Researcher: How does a nanobody grip a site where oily side chains, charged groups and loop backbone lie side by side? The target is an organic solvent tolerance-like N-terminal domain-containing protein from Flavobacteriales.

Target sequence: MKNIYALLFIMLSFSFFGQEEIPEISWDDLVIKDFEEATSETGGTFKKAVLTKEQKALDGTKIIMAGNYHVLDNFGSKTYLLSREEIIMHPMQRDEVIRLKMDKDPEIYFGRKLKISGVLHIDTDPEAETIYYITDVKKVKNTGKIEGED

Starting nanobody: QVQLQESGGGLVQAGDSLRLSCAASGRTSSIVIMGWFRQAPGKEREFVAGIYWSSGITHYADFVKGRFTISRDNVKNTVYLQMNSLKPEDTAVYYCAALALPPPGSPFYLDLYWGQGTQVTVSS

The two are predicted to dock like this:
């Protein structure tokens, strides 16, 4: 009888901690602390982001993240960004924002705090638009429900 | 790639109004935010007001307290600063600034392009 209860508890624990839980990551988890100088095949020099083992492991994983959501108009198209700080007339670099690859958002917001889910991608190419970008972007509601899953 | 031309500065009395203008040229479709900074003698350049180019959403420094209004004309690529109830402490060089994106597909950055500045002097 005792072994049956232990097995049931273990199975319930596995169900509770299953692989379906989407981790929430922070901006501190993504901070790029190092860049190294490298030479391209064409002989030019560039700065390549140096990522931690933990950061590299995030590539291609589904995550939840909060930040300041921006929709910027660029040459008639929209650029969707998540930033740590609100963008108010100050310079920013490609390692300080995350590009969101998403369907058109009919509303244009600036600095609105949002939580999103999606697949995180890492691109250390110096020609990449951003170091981090997120695909399959969904907004996360106050209930914790991911928009568009209903 | 973006050039900015200010106008409208001058000498006025306390309590007066002035309207500053700033026309943008060059790669103006890359502009995402335009705005104004100012620099008083012996002080650092400080933010005054900004406007998001697509939405028209505005931001103001706390010291503005509703006295200044920023607006835009997207057809003329021009931003305006209406300054009312001017005080002697508003005396400064006012700089137009534009925050612009690089062409699509290029490495991202947001950098400020600056005008030459226009003097505003408010006497007692």
């Amino acid at each position: 009888m005792k072994n049956i209860y232990a097995l049931l508890f273990i199975m319930l624990s596995f169900s509770f901690f299953g692989q379906e839980e989407i981790p929430e990551i922070s901006w501190d988890d993504l901070v790029i602390k190092d860049f190294e100088e490298a030479t391209s095949e064409t002989g030019g020099t560039f700065k390549k982001a140096v990522l931690t083992k933990e950061q590299k492991a995030l590539d291609g994983t589904k995550i939840i993240m909060a930040g300041n959501y921006h929709v910027l108009d660029n040459f008639g198209s929209k650029t969707y960004l998540l930033s740590r700080e609100e963008i108010i007339m100050h310079p920013m670099q490609r390692d300080e924002v995350i590009r969101l690859k998403m369907d058109k958002d009919p509303e244009i917001y600036f600095g609105r705090k949002l939580k999103i889910s999606g697949v995180l991608h890492i691109d250390t190419d110096p020609e990449a638009e951003t170091i981090y970008y997120i695909t399959d972007v969904k907004k996360v509601k106050n209930t914790g429900k991911i928009e568009g899953e209903d | 790639q973006v050039q900015l031309q200010e106008s409208g500065g001058g000498l006025v009395q306390a309590g007066d109004s002035l309207r500053l203008s700033c026309a943008a040229s060059g790669r103006t479709s890359s502009i995402v935010i335009m705005g104004w900074f100012r620099q008083a003698p012996g002080k650092e350049r400080e933010f005054v007001a900004g406007i998001y180019w697509s939405s028209g959403i505005t931001h103001y420094a706390d010291f503005v307290k509703g006295r200044f209004t920023i607006s835009r004309d997207n057809v003329k690529n021009t931003v305006y600063l209406q300054m009312n109830s001017l005080k002697p402490e508003d005396t400064a060089v006012y700089y137009c600034a534009a925050l612009a994106l690089p062409p699509p597909g290029s490495p991202f950055y947001l950098d400020l392009y600056w005008g030459q500045g226009t003097q505003v002097t408010v006497s007692s």

Modeller: It has to cover nonpolar surface without stranding polar groups. All structures and effects here come from comparing computed interfaces, not from measurement. Numbering is sequential along each chain rather than by an antibody scheme.

Researcher: The starting nanobody is our working design. What does the substitution p.Phe108Gly do in its CDR3 loop?

Modeller: Predicted affinity is lower. Phe108 lies against target Leu81, Met92, Gln93, Arg94, Val97 and Thr130, and its backbone hydrogen-bonds to Arg94 and Glu129. With glycine, no reliable pose emerges. Removing the ring probably empties a pocket and loosens the loop.

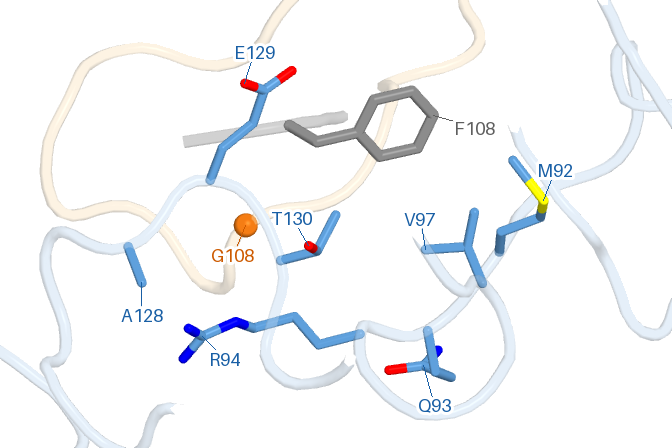
The p.Phe108Gly site beside target Met92, Arg94 and Val97, with the old side chain gray, the new orange and target residues blue. In every panel, a dashed line is a polar contact in that particular model; some don't hold up in repeat predictions, and the text doesn't count them.

Researcher: And p.Leu110Glu, in the same loop?

Modeller: Predicted affinity falls steeply, and the binding mode becomes uncertain. Leu110 rests on target Ile87 and Met92 and pairs its backbone with Met92. A carboxylate there would probably give up water for neighbours that cannot compensate its charge.

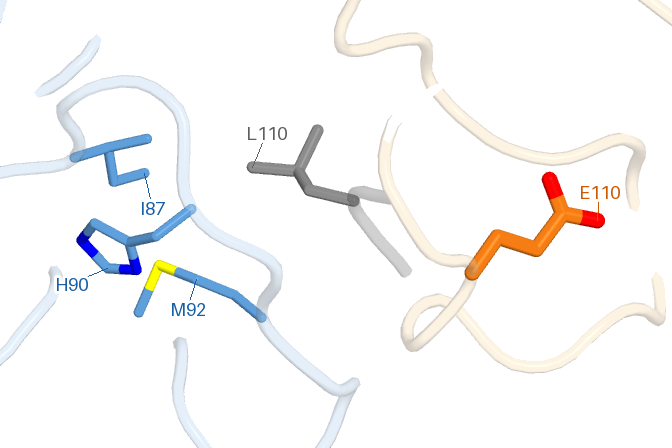
The p.Leu110Glu variant laid onto the earlier pose, near target Ile87, His90 and Met92.

Researcher: What about p.Leu101Phe, also in CDR3?

Modeller: It leaves predicted affinity about the same. Leucine touches target Leu72 and Asn74, whereas the ring keeps only Asn74, and binder Phe108 loses target Thr130. Extra bulk seems to buy nothing, so leucine stays.

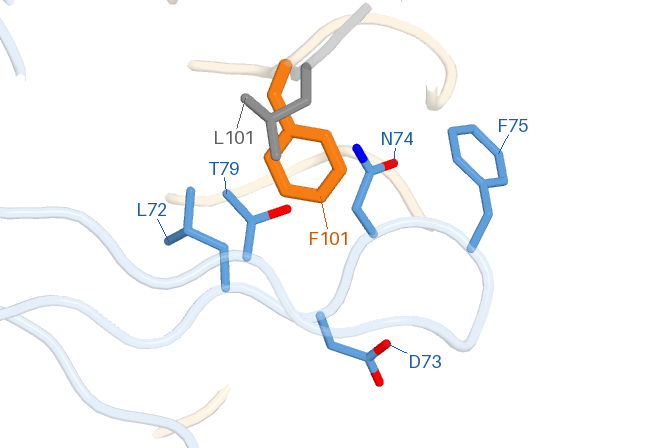
The p.Leu101Phe substitution near target Leu72, Asn74 and Phe75.

Researcher: How does p.Tyr109Phe fare in that loop?

Modeller: Predicted affinity is higher, making this the working design. Tyrosine only grazes target Met92 and Gln93. In a shifted pose, phenylalanine settles among target Leu72, Leu81, Arg94, Val97 and Thr130 and pairs its backbone with Met92. Binder Phe108 gives up target Leu81 and its bond to Arg94, and gains Pro91. Without a hydroxyl, the ring may be easier to bury.

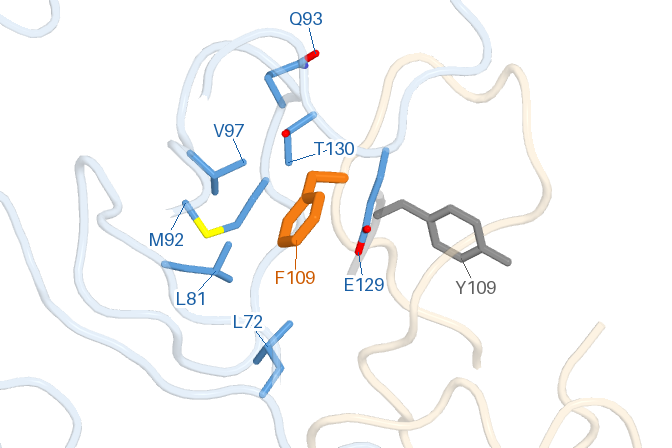
The p.Tyr109Phe substitution among target Leu72, Leu81, Met92 and Val97.

Researcher: In CDR2, what comes of p.Ile57Thr?

Modeller: Predicted affinity is essentially unchanged. Isoleucine leans on target Phe110, while the smaller, polar threonine finds no lasting partner. That contact appears dispensable, though the working design keeps it.

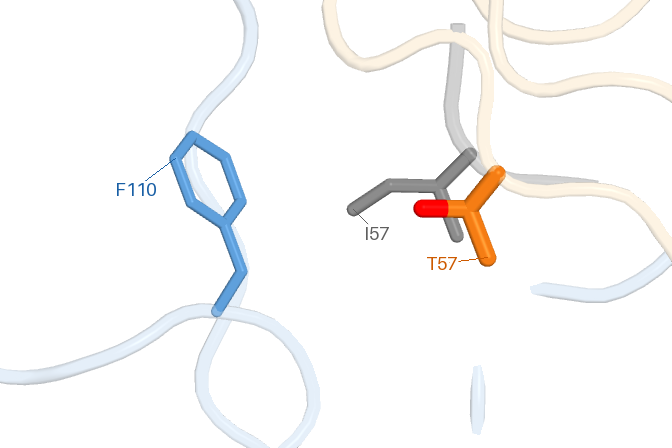
The p.Ile57Thr substitution beside target Phe110.

Researcher: And p.Tyr52Ser + p.His59Met + p.Leu99Lys, across CDR2 and CDR3?

Modeller: Together they give much lower predicted affinity and no dependable pose. Tyr52 had touched target His70 and hydrogen-bonded to the Ile87 backbone, His59 had brushed target Glu86, and Leu99 had covered target Met89. Losing a ring or placing charge by methionine could hurt, but the trial cannot apportion blame.

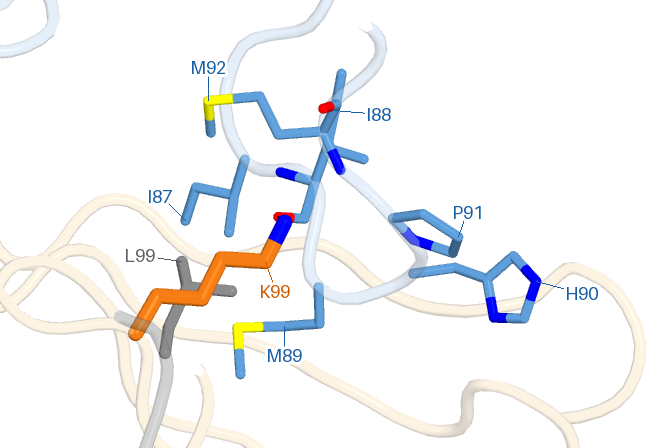
The p.Leu99Lys substitution near target Ile87, Ile88 and Met89.

Researcher: What of p.Ser29Arg + p.Ser55Gly + p.Phe109Val, one in each CDR?

Modeller: Predicted affinity is far lower, with the pose unresolved. Ser29 had touched target Phe75 and hydrogen-bonded to Asn74, Ser55 had no stable contact, and Phe109 had filled the pocket at target Leu81 and Val97. Arginine might crowd its site, or branched valine disturb the loop, but no substitution is isolated.

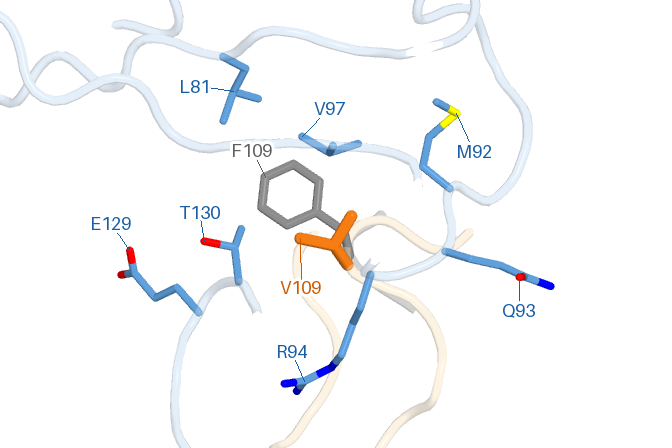
The p.Phe109Val substitution near target Leu81, Met92 and Val97.

Researcher: Does p.Phe109Gln matter on its own?

Modeller: Predicted affinity hardly moves, and phenylalanine is retained. Glutamine leaves the pocket and merely skims target Met92 and Gln93. Meanwhile binder Ser30, Phe47 and His59 gain target Phe75, Ile88 and Glu86, respectively. These may compensate, so filling the pocket cannot be the whole explanation for phenylalanine's advantage over tyrosine.

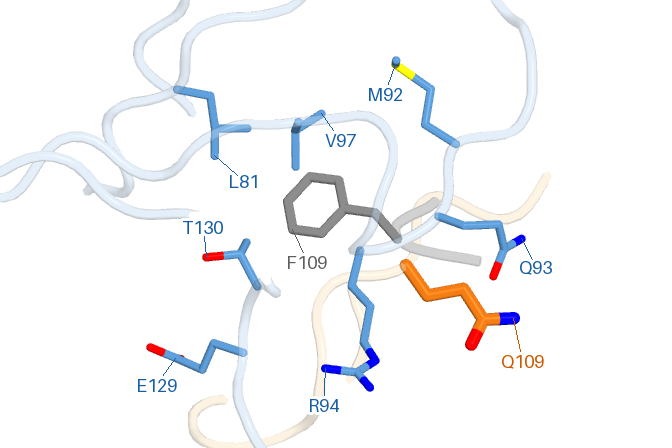
The p.Phe109Gln substitution near target Met92, Gln93 and Val97.

Researcher: What happens with p.Leu99Phe in CDR3?

Modeller: A large drop in predicted affinity follows. Leucine covers target Met89, but the ring lies against Ile87 and Ile88 instead. Binder Ile33 also loses Met89, and binder Val32 loses target Leu72. The ring probably disrupts a close fit around the methionine.

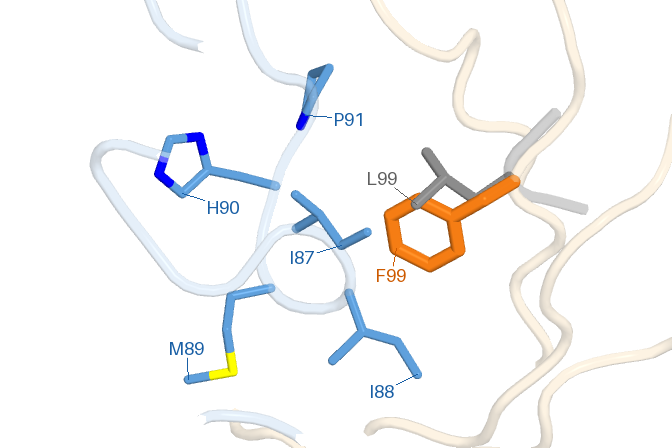
The p.Leu99Phe substitution beside target Ile87, Ile88 and Met89.

Researcher: And p.Ala97Val, at the base of CDR3?

Modeller: Predicted affinity rises, and valine joins the working design. Alanine scarcely reaches target Met89, whereas valine sits against it. The added methyl groups plausibly fill a small gap, outweighing the lost hydrogen bond from binder Ser29 to target Asn74.

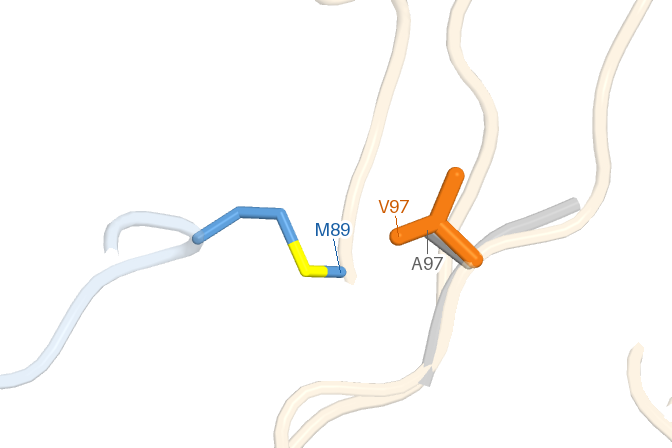
The p.Ala97Val substitution beside target Met89.

Researcher: How about p.Ile57Phe + p.Pro107Ile + p.Phe109Tyr, in CDR2 and CDR3?

Modeller: The combination has lower predicted affinity. The pose moves, though position 57 still touches target Phe110. Position 107 trades faint contact with target Gln93 and Arg94 for equally faint contact with Asp125 and Ala128. Tyr109 abandons the pocket and the Met92 pairing for target Glu129. That echoes the earlier tyrosine result, although the other substitutions may contribute.

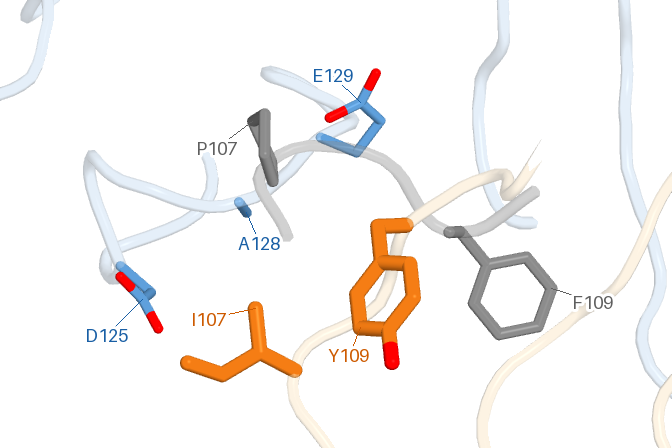
The p.Phe109Tyr + p.Pro107Ile substitutions near target Asp125, Ala128 and Glu129, with the old binder laid onto the new pose.

Researcher: What does p.Tyr52Phe do in CDR2?

Modeller: It lowers predicted affinity. Either ring touches target His70 and Phe110, but phenylalanine loses the hydrogen bond to the target's Ile87 backbone. In this setting, the hydroxyl seems useful.

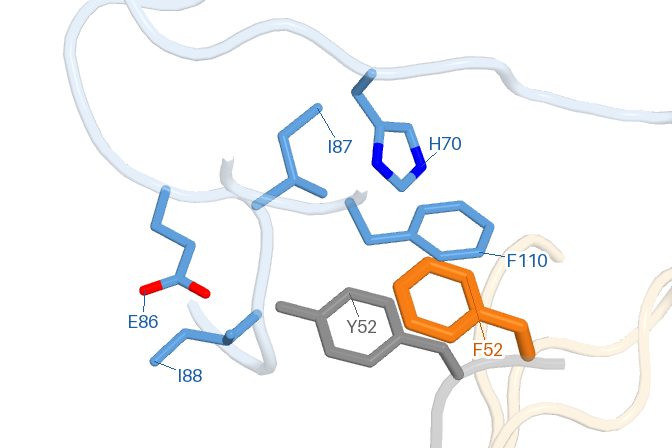
The p.Tyr52Phe substitution near target His70, Ile87 and Phe110.

Researcher: And p.Ala98Pro in CDR3?

Modeller: Predicted affinity is much lower. Alanine only brushes target Met89 and proline has no consistent contact, but the pose shifts and binder Ile33 loses target Ile87, Ile88 and Met89. Proline, with its constrained backbone and missing amide hydrogen, probably distorts the loop's base.

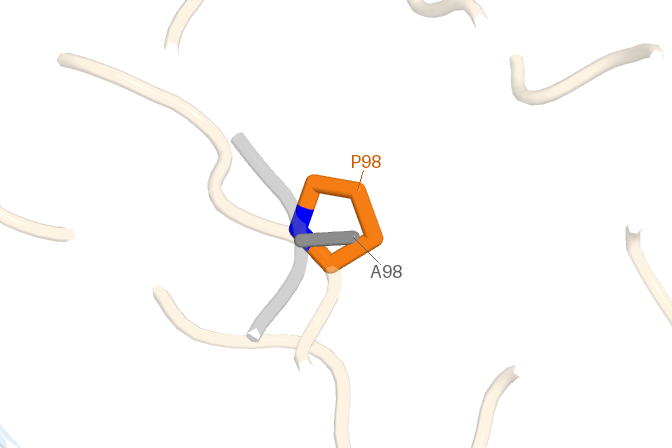
The p.Ala98Pro substitution, with no target residue near enough to draw.

Researcher: Back in CDR2, what follows from p.Ser54Arg?

Modeller: Predicted affinity drops sharply, and no convincing pose remains. Serine lightly touches target Asp73, so arginine might seem to offer a salt bridge. Its length may not fit, but the contacts don't settle the cause.

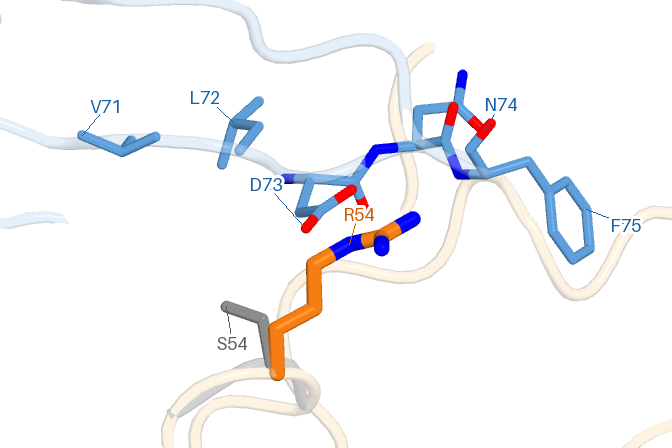
The p.Ser54Arg variant laid onto the earlier pose, near target Leu72, Asp73 and Asn74.

Researcher: And its neighbour, p.Ser55Pro?

Modeller: The result is lower predicted affinity. Both residues touch target Phe110, but with proline, binder Tyr52 loses target His70. A stiffer turn may misplace that ring.

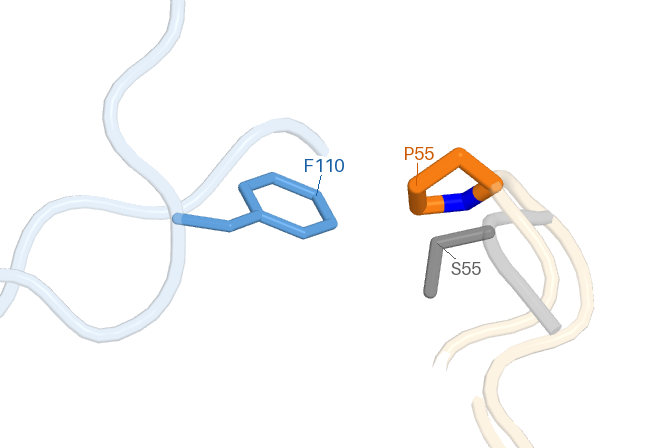
The p.Ser55Pro substitution beside target Phe110.

Researcher: What about p.Tyr52Phe + p.Pro102Gly + p.Pro107Thr, in CDR2 and CDR3?

Modeller: Predicted affinity is higher, and all three enter the working design. Where Pro107 only grazed target Gln93 and Arg94, threonine touches Phe35 and Lys47, hydrogen-bonds to Gln93 and pairs its backbone with Arg94. Binder Gly105 gains a backbone bond to target Lys47, while position 102 stays out of steady contact. Phe52 touches target His70 and Ile87 but loses the hydrogen bond. Since that substitution alone was unfavourable, the gain presumably depends on replacing one or both prolines, perhaps freeing CDR3 to reach the target backbone.

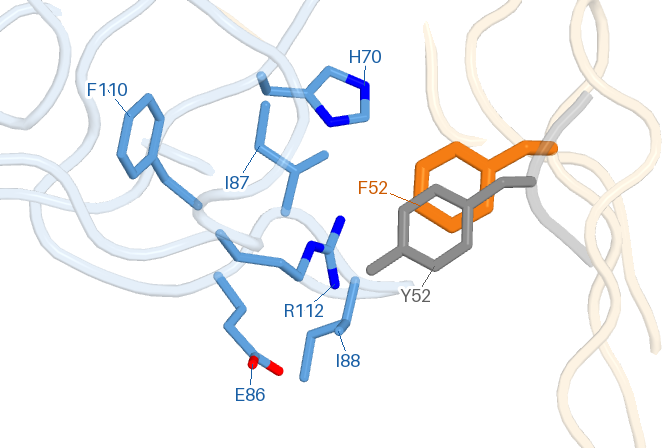
The p.Tyr52Phe substitution among target His70, Ile87 and Phe110.

Researcher: And p.Gly105Ser in CDR3?

Modeller: There is no real change in predicted affinity, so glycine stays. Serine loses the backbone bond to target Lys47 and only skims Thr45, Phe46 and Lys47. Binder Pro104 takes over that bond, which may explain the tolerance.

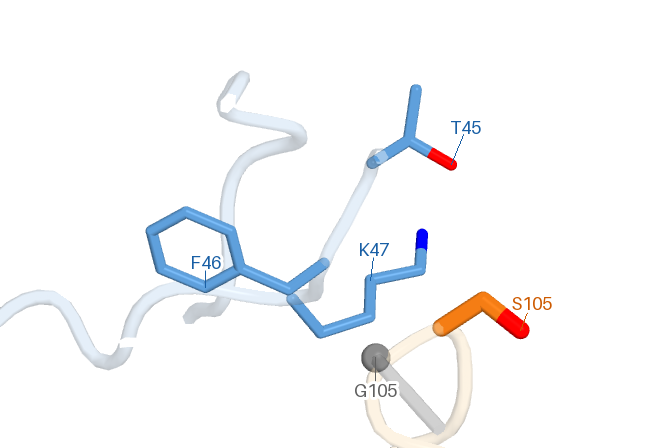
The p.Gly105Ser substitution near target Thr45, Phe46 and Lys47.

Researcher: Which design is best overall?

Modeller: The one carrying p.Tyr52Phe + p.Ala97Val + p.Pro102Gly + p.Pro107Thr + p.Tyr109Phe. Its predicted affinity is far higher than at the start, and its interface is modelled with confidence.

Final nanobody: QVQLQESGGGLVQAGDSLRLSCAASGRTSSIVIMGWFRQAPGKEREFVAGIFWSSGITHYADFVKGRFTISRDNVKNTVYLQMNSLKPEDTAVYYCVALALGPPGSTFFLDLYWGQGTQVTVSS

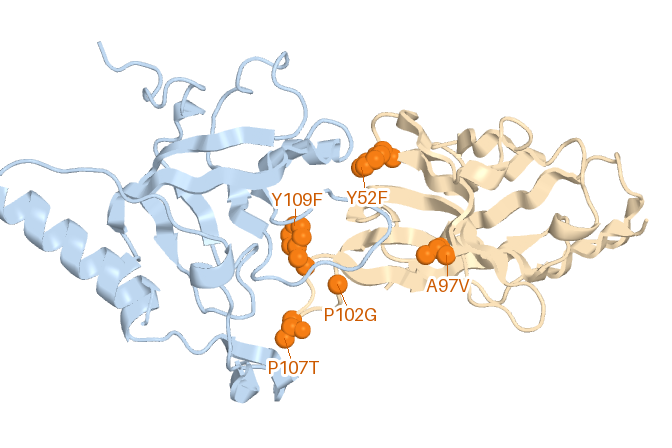
The whole final complex, with the target pale blue, the binder pale orange and side chains differing from the start as orange spheres.

Researcher: So what does this target want from a binder?

Modeller: The predictions favor a close, nonpolar fit around the target loop from Ile87 to Arg94. Binder Ile33, Phe37, Val97 and Leu112 surround target Met89, and position 99 prefers leucine to a ring. Binder Phe108 and Leu110 supply hydrophobic bulk along that loop. Phe109 fills the pocket at target Leu81 and Val97, though glutamine does about as well.

They also favor CDR3 backbone pairing with target Lys47, Met92 and Arg94, with a small polar threonine at binder 107 as part of a combined change. Binder 52 suits an aromatic ring against target His70, with the hydroxyl helpful while both CDR3 prolines at 102 and 107 remain.

In the binder, the predictions argue against glycine at 108, negative charge at 110, tyrosine at 109, arginine at 54, and proline at 55 or 98.